Mutating a minibinder against glycine cleavage system H protein

The target is the lipoyl-binding domain of the H protein from Hydrogenovibrio crunogenus: HAVVGITDFAQESLGDLMDVHLPEVGADIDQGEEIMSLESVKAASDIFSPLSGEVVAVNTELEDEPERVNDEPYDGGWLFKLA

The starting design is a 69-residue minibinder: QSASAFLLAGVVELYVQVESDEDLDEVIDRAERDLRTADPSTPRMQSIIPMNRRMLRELRAEKARRAAQ

A model of the two together, with the target as the first chain:
């Protein structure tokens, strides 16, 4: 599986996240397809998938704790997994 | 083609992590196939292709690091 998240640079540029709108598990996606969105104090940003694949997992903890993306972008702040 | 340019064009910089060596090979093959078939005629794909090319470079570097263990 491939774990996808935003980089430390991206989370710093976006600012504090307020909400994360995760994709559905089981969705088949193409590279560059809009798959989810993030809402920060600055703006809403669309996420375009970096790879073609199937969504096999999403980080549901971000629904209650979106700040994990800012605090731990490479660990607890992951967004979704592709197969 | 920097990650900063992607954020300015409305594309959020992403990372991809792969735990197993078998999955790493499969993800690299998929990324190569995606880039070979990417249609650069749309503004969105013109913004995304450089980010995906960087991602592929980083995946290949990681594979090389694992092979050197």
């Amino acid at each position: 599986h491939a774990v996808v998240g935003i980089t430390d640079f991206a989370q710093e540029s976006l600012g504090d996240l307020m909400d994360v709108h995760l994709p559905e598990v089981g969705a088949d996606i193409d590279q560059g397809e809009e798959i989810m969105s993030l809402e920060s104090v600055k703006a809403a940003s669309d996420i375009f998938s970096p790879l073609s694949g199937e969504v096999v997992a999403v980080n549901t903890e971000l629904e209650d704790e979106p700040e994990r993306v800012n605090d731990e972008p490479y660990d607890g702040g992951w967004l979704f997994k592709l197969a | 083609q920097s990650a900063s340019a992607f954020l300015l064009a409305g594309v959020v910089e992403l990372y991809v992590q792969v735990e197993s060596d078998e999955d790493l090979d499969e993800v690299i093959d998929r990324a190569e196939r995606d880039l070979r078939t990417a249609d650069p005629s749309t503004p969105r794909m013109q913004s995304i292709i450089p980010m995906n090319r960087r991602m592929l470079r980083e995946l290949r570097a990681e594979k090389a690091r694992r092979a050197a263990q």

At the site, a binder strand and its adjoining loop pair with the backbone of target Val3, Gly5 and Thr7. The binder's first helix meets target Phe9 and Ala10, while its second and third reach the region around target Gln31 and Phe48 to Ser52. All structures and changes in binding here are predictions, not measurements. Residues belong to the binder unless marked as the target's, and each mutant is compared with the working design, meaning the best so far.

1. Ser4Phe, Val18Leu, Arg30His and Asp34Gln together are predicted to bind much worse. In the second helix, Arg30 hydrogen bonds to the backbone of target Ser52 and Ala83, whereas the shorter histidine only rests against that serine. Gln34 keeps a bond to the serine's side chain but loses the one to its backbone. These losses plausibly contribute, and the starting design stays.

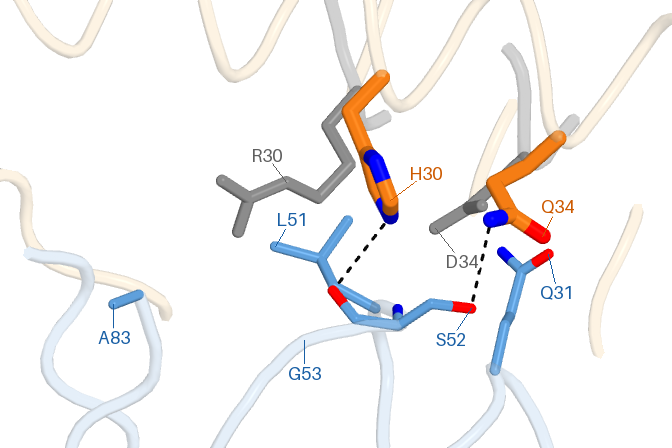
Arg30His and Asp34Gln near target Gln31, Ser52 and Ala83, with old side chains in gray, new ones in orange and target residues in blue. Dashes in these pictures mark polar contacts in a single prediction; the text goes by what most predictions agree on, which may be fewer bonds.

2. With Leu14Arg and Arg30Tyr, predicted binding is much worse. Leu14 extends from the strand into a hydrophobic patch of target Val4, Ile6, Ile47 and Pro50. Arginine keeps only target Ile47 of these and bonds to the backbone of target Phe48, probably poor compensation for bringing a charge there. Tyr30 touches target Ala83 but makes neither of Arg30's hydrogen bonds.

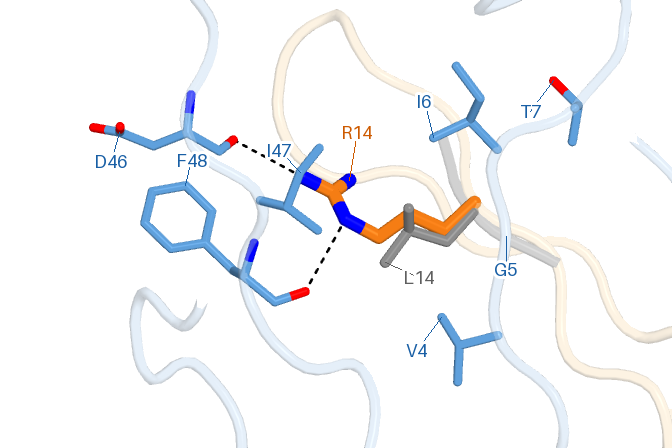
Leu14Arg with target Val4, Ile6, Ile47 and Phe48.

3. The mutant carrying Leu7Ile, Leu14Tyr, Asp34Glu and Ala38Thr is predicted to bind worse. Tyr14 bonds to the backbone of target Phe48 but retains only target Pro50 from the patch, suggesting that the ring fits poorly. Ile7 shifts to target Ser13, and Glu34 preserves the bonds to target Ser52. Thr38 gains a bond to target Gln31 as Asn52 loses its own.

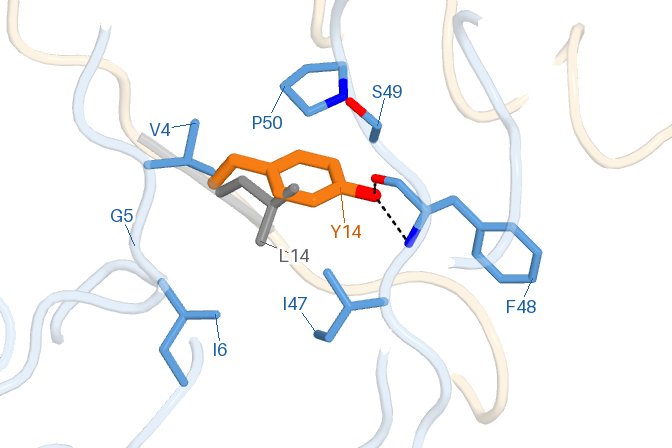
Leu14Tyr with target Val4, Ile6, Phe48 and Pro50.

4. Glu13Asp and Ala38Ile leave predicted binding about the same. In the loop before the strand, the shorter aspartate reproduces glutamate's hydrogen bonds and packing with target Thr7. Ile38 gains contact with target Gln31, while Met45 moves from there to target Gly32. Neither mutation is kept.

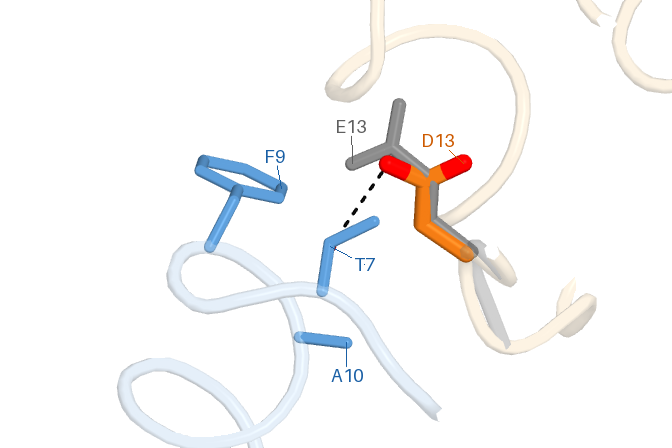
Glu13Asp beside target Thr7, Phe9 and Ala10.

5. Gln17Val with Asn52Tyr is predicted to bind worse. Val17 still pairs with target Val3, since that bond uses only backbone atoms. In the third helix, Tyr52 lies against target Gln31 and Pro50 without asparagine's hydrogen bonds to them. Its bulk may be unwelcome, though a cost from Val17 cannot be excluded.

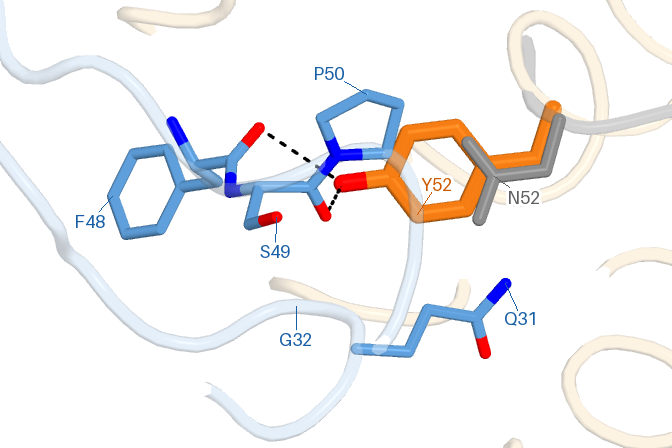
Asn52Tyr near target Gln31 and Pro50.

6. Combining Glu13Arg, Arg30Pro, Met45Phe and Asn52Phe gives much worse predicted binding. The original residues meet target Thr7, Gln31, Pro50, Ser52 and Ala83, but the mutant cannot be placed reliably, so there are no new contacts to compare. Proline lacks the backbone NH that a helix needs, making Pro30 one suspect.

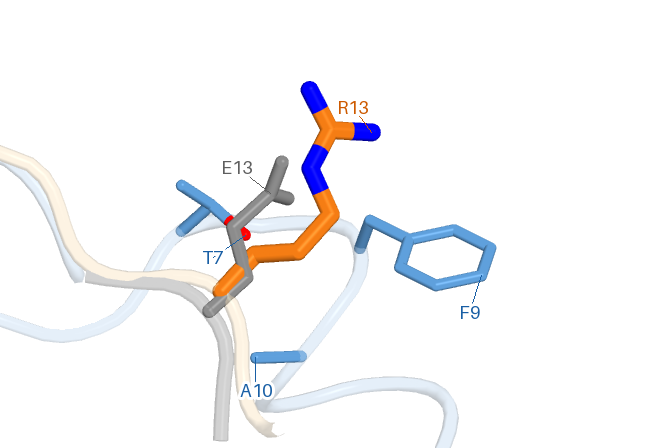
Glu13Arg with target Thr7, Phe9 and Ala10.

7. Ala3Gly, Leu14Ile, Val16Asn and Ala38Glu are predicted to make the design bind much worse. Ile14 holds target Val4 and Pro50 but loses target Ile6 and Ile47, perhaps because it branches closer to the backbone than leucine. Asn16, like valine, only grazes the target, but puts a polar amide beside a largely nonpolar surface. Gly3 stays peripheral, and Glu38 leans on target Gln31.

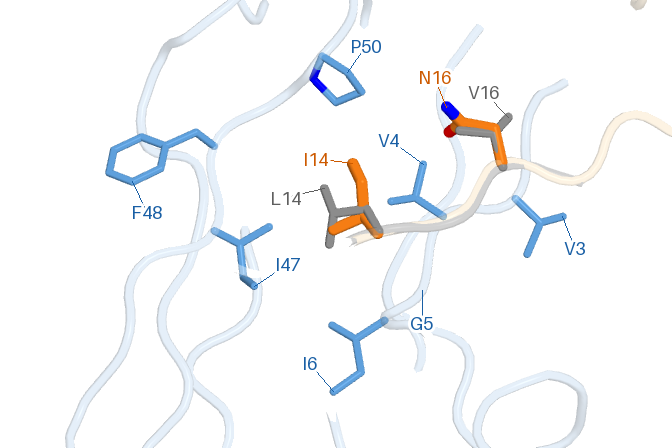
Leu14Ile and Val16Asn with target Val4, Ile6, Ile47 and Pro50.

8. For Glu13Asp plus Arg44Ala, the prediction is essentially unchanged. Asp13 again maintains the contacts with target Thr7, and Val16 picks up target Leu51. In the third helix, even alanine at 44 reaches target Phe48, so arginine's length and charge seem dispensable there. The working design remains the original.

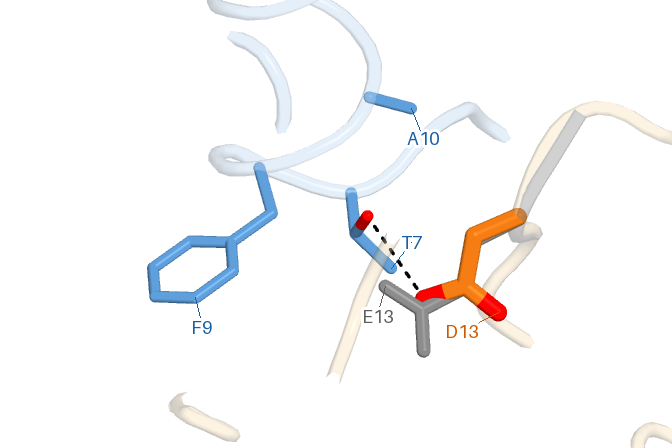
Glu13Asp near target Thr7, Phe9 and Ala10.

9. A mutant with Leu7Gln, Glu13Ala, Arg30Leu and Met45Ile is predicted to bind worse. Gln7 lets go of target Phe9 and Ala10, and Ala13 can bond to target Thr7 only through its own backbone. Leu30 exchanges hydrogen bonds for packing against target Leu51 and Ser52, while Ile45 hardly reaches target Gln31. The cost cannot be assigned to any one of these.

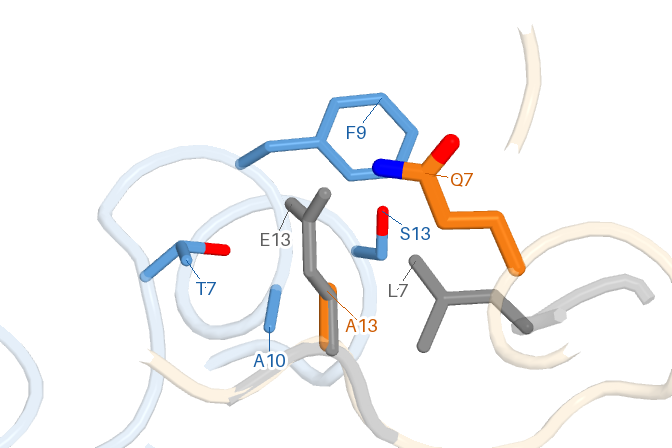
Glu13Ala and Leu7Gln with target Thr7, Phe9, Ala10 and Ser13.

10. Leu35Tyr with Asn52Ser is predicted to bind about as well as the working design and is not adopted. Position 35 only brushes target Gln31 with either side chain. Small, polar Ser52 preserves the hydrogen bonds to target Gln31 and the backbone of target Pro50, which may be why it is tolerated.

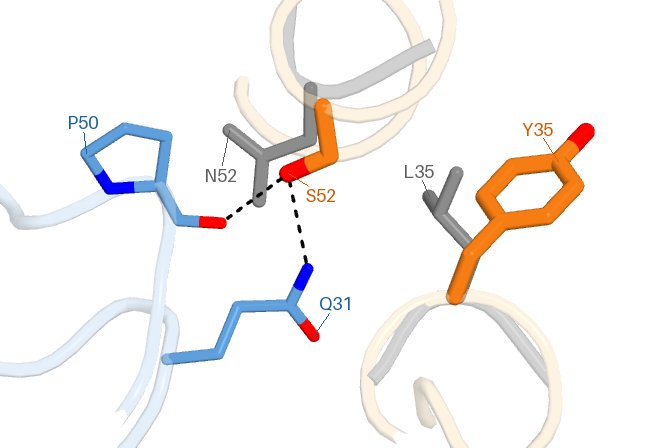
Asn52Ser and Leu35Tyr near target Gln31 and Pro50.

11. Predicted binding is worse with Leu14Thr and Val18Leu. The smaller, more polar threonine merely skims the patch that leucine covers, a likely source of the loss. Leu18 meets target Ala2 as valine does. New contacts from Glu19 to target His1 and Val3 apparently do not make up the difference.

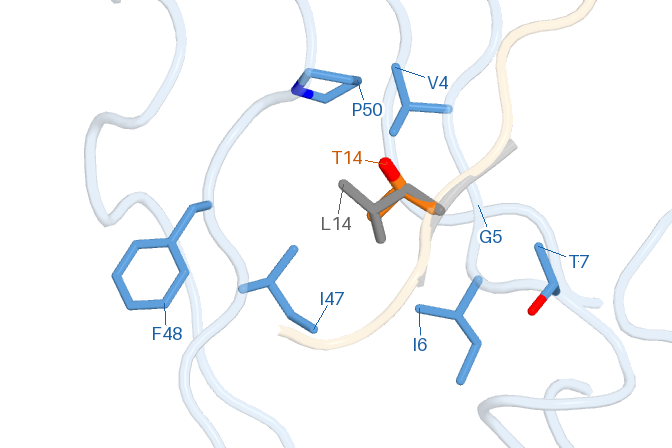
Leu14Thr with target Val4, Ile6, Ile47 and Pro50.

12. Leu7Gln, Leu8Pro, Arg30Lys and Arg44Val make no clear difference to predicted binding. Lys30 keeps a positive charge and the bond to the backbone of target Ser52, though not to target Ala83. Val44 still meets target Phe48, and Val27 gains target Ala2. Neither Gln7 nor Pro8 has a steady partner, and Val18 and Asn52 lose contacts, so the contacts do not fully explain the tie. Nothing is carried forward.

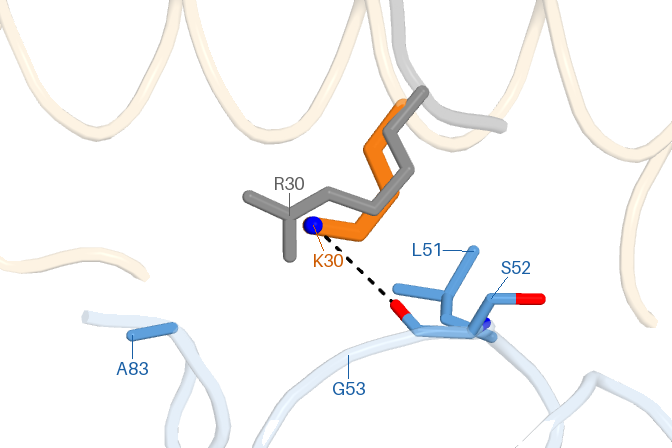
Arg30Lys with target Leu51, Ser52 and Ala83.

13. With Tyr15Leu, Gln17Phe, Arg30Trp and Arg44Ile, the design is predicted to bind worse. On the strand, Tyr15 spans target Val4 to Thr7, Pro73 and Tyr74, and hydrogen bonds to that proline's backbone. Leu15 keeps only the pairing with target Gly5 and contact with target Tyr74. The other three new side chains all add packing, so losing the tyrosine may outweigh those gains.

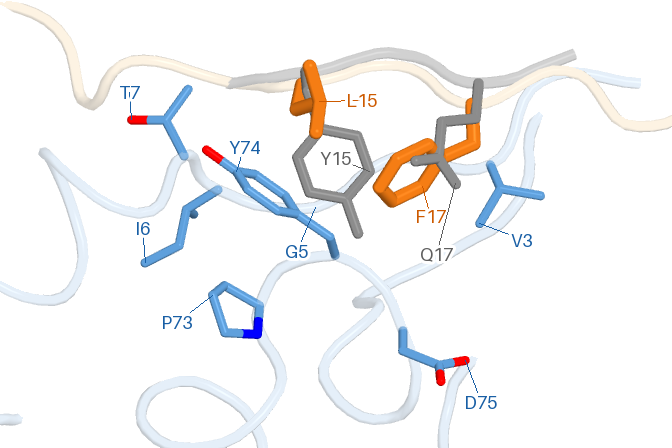
Tyr15Leu and Gln17Phe with target Val3, Gly5, Pro73 and Tyr74.

14. Glu13Asp with Val16Leu is predicted to bind better. Asp13 preserves the contacts with target Thr7, while the longer Leu16 settles against target Pro50, which valine only grazes. Meanwhile, Leu14 loses target Val4 and Met55 loses target Leu51. Since Asp13 also appears in two neutral mutants, Leu16 is the likelier cause, although neither is tested alone. Both enter the working design.

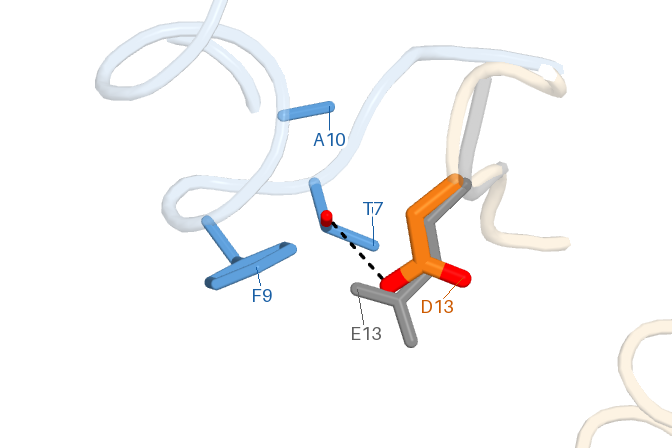
Glu13Asp with target Thr7, Phe9 and Ala10.

15. Adding Leu7Lys, Asp13Leu, Leu35Phe and Thr37Ile makes predicted binding worse. Position 7 has no steady contact before or after this change, and positions 35 and 37 stay at the fringe of target Gln31. Leu13 retains backbone bonds to target Thr7, but its side chain cannot hydrogen bond. That may matter, as it may for Ala13 in mutant 9.

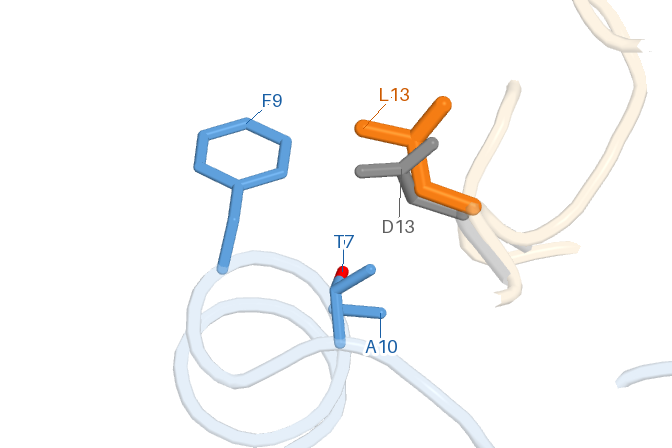
Asp13Leu beside target Thr7, Phe9 and Ala10.

16. The combination of Asp13Ser, Leu14Ile, Asp23Leu and Thr37Ile is predicted to bind much worse. Ser13 keeps the bonds to target Thr7, and Ile37 remains marginal. Ile14 regains target Val4 but again loses target Ile6 and Ile47, which points to side-chain shape. Leu23 may also contribute, trading a bond to the backbone of target His1 for packing on target His1 and Ala2.

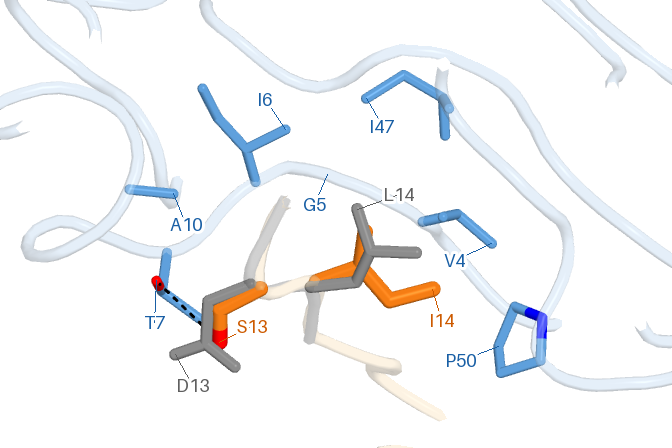
Leu14Ile and Asp13Ser with target Val4, Ile6, Thr7 and Ile47.

17. Ser4Asn, Ser20Thr, Asp25Ala and Asn52Leu together are predicted to bind better. Leu52 gives up the hydrogen bond to target Pro50 but lies against both that residue and target Leu51, which Leu16 now also reaches. A flexible nonpolar side chain plausibly suits this surface. Asn4 gains contact with target Phe9, while positions 20 and 25 stay off the interface. Their effects cannot be separated, and all four mutations are kept.

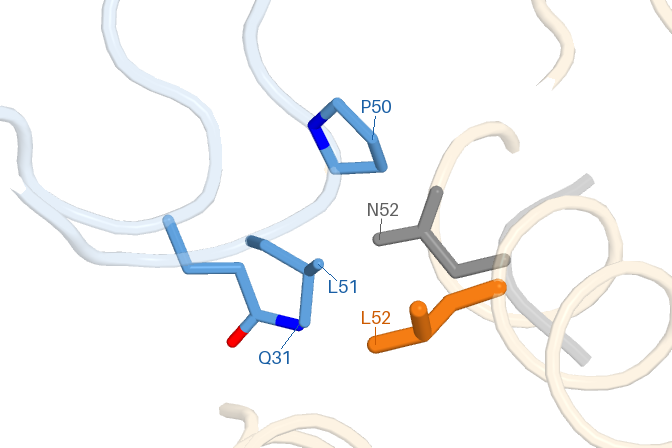
Asn52Leu with target Gln31, Pro50 and Leu51.

The best design overall is mutant 17, which carries Ser4Asn, Glu13Asp, Val16Leu, Ser20Thr, Asp25Ala and Asn52Leu and is predicted to bind much better than the start.

Its sequence is: QSANAFLLAGVVDLYLQVETDEDLAEVIDRAERDLRTADPSTPRMQSIIPMLRRMLRELRAEKARRAAQ

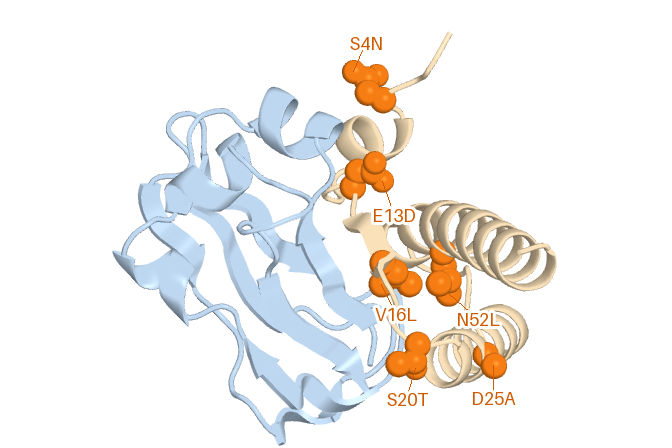
The final complex, with the target in pale blue, the binder in pale orange and side chains that differ from the start as orange spheres.

For this target, the predictions favor a strand and loop paired with target Val3, Gly5 and Thr7, presenting Leu14 to target Ile6, Ile47 and Pro50, and Tyr15 to target Pro73 and Tyr74. They favor nonpolar cover over target Pro50 and Leu51, supplied by leucines at 16 and 52. Around this core, they lean toward a hydrogen-bonding side chain such as aspartate or glutamate at 13 for target Thr7, and toward arginine or lysine at 30 with Asp34 for target Ser52. Position 44 appears tolerant.

Every mutant changes several residues, so the warnings are inferences too. The best supported is to avoid replacing Leu14, since arginine, tyrosine, isoleucine and threonine all accompany worse predicted binding. With less certainty, the predictions also disfavor losing Tyr15, nonpolar residues at 13, uncharged residues at 30 and aromatic rings at 52.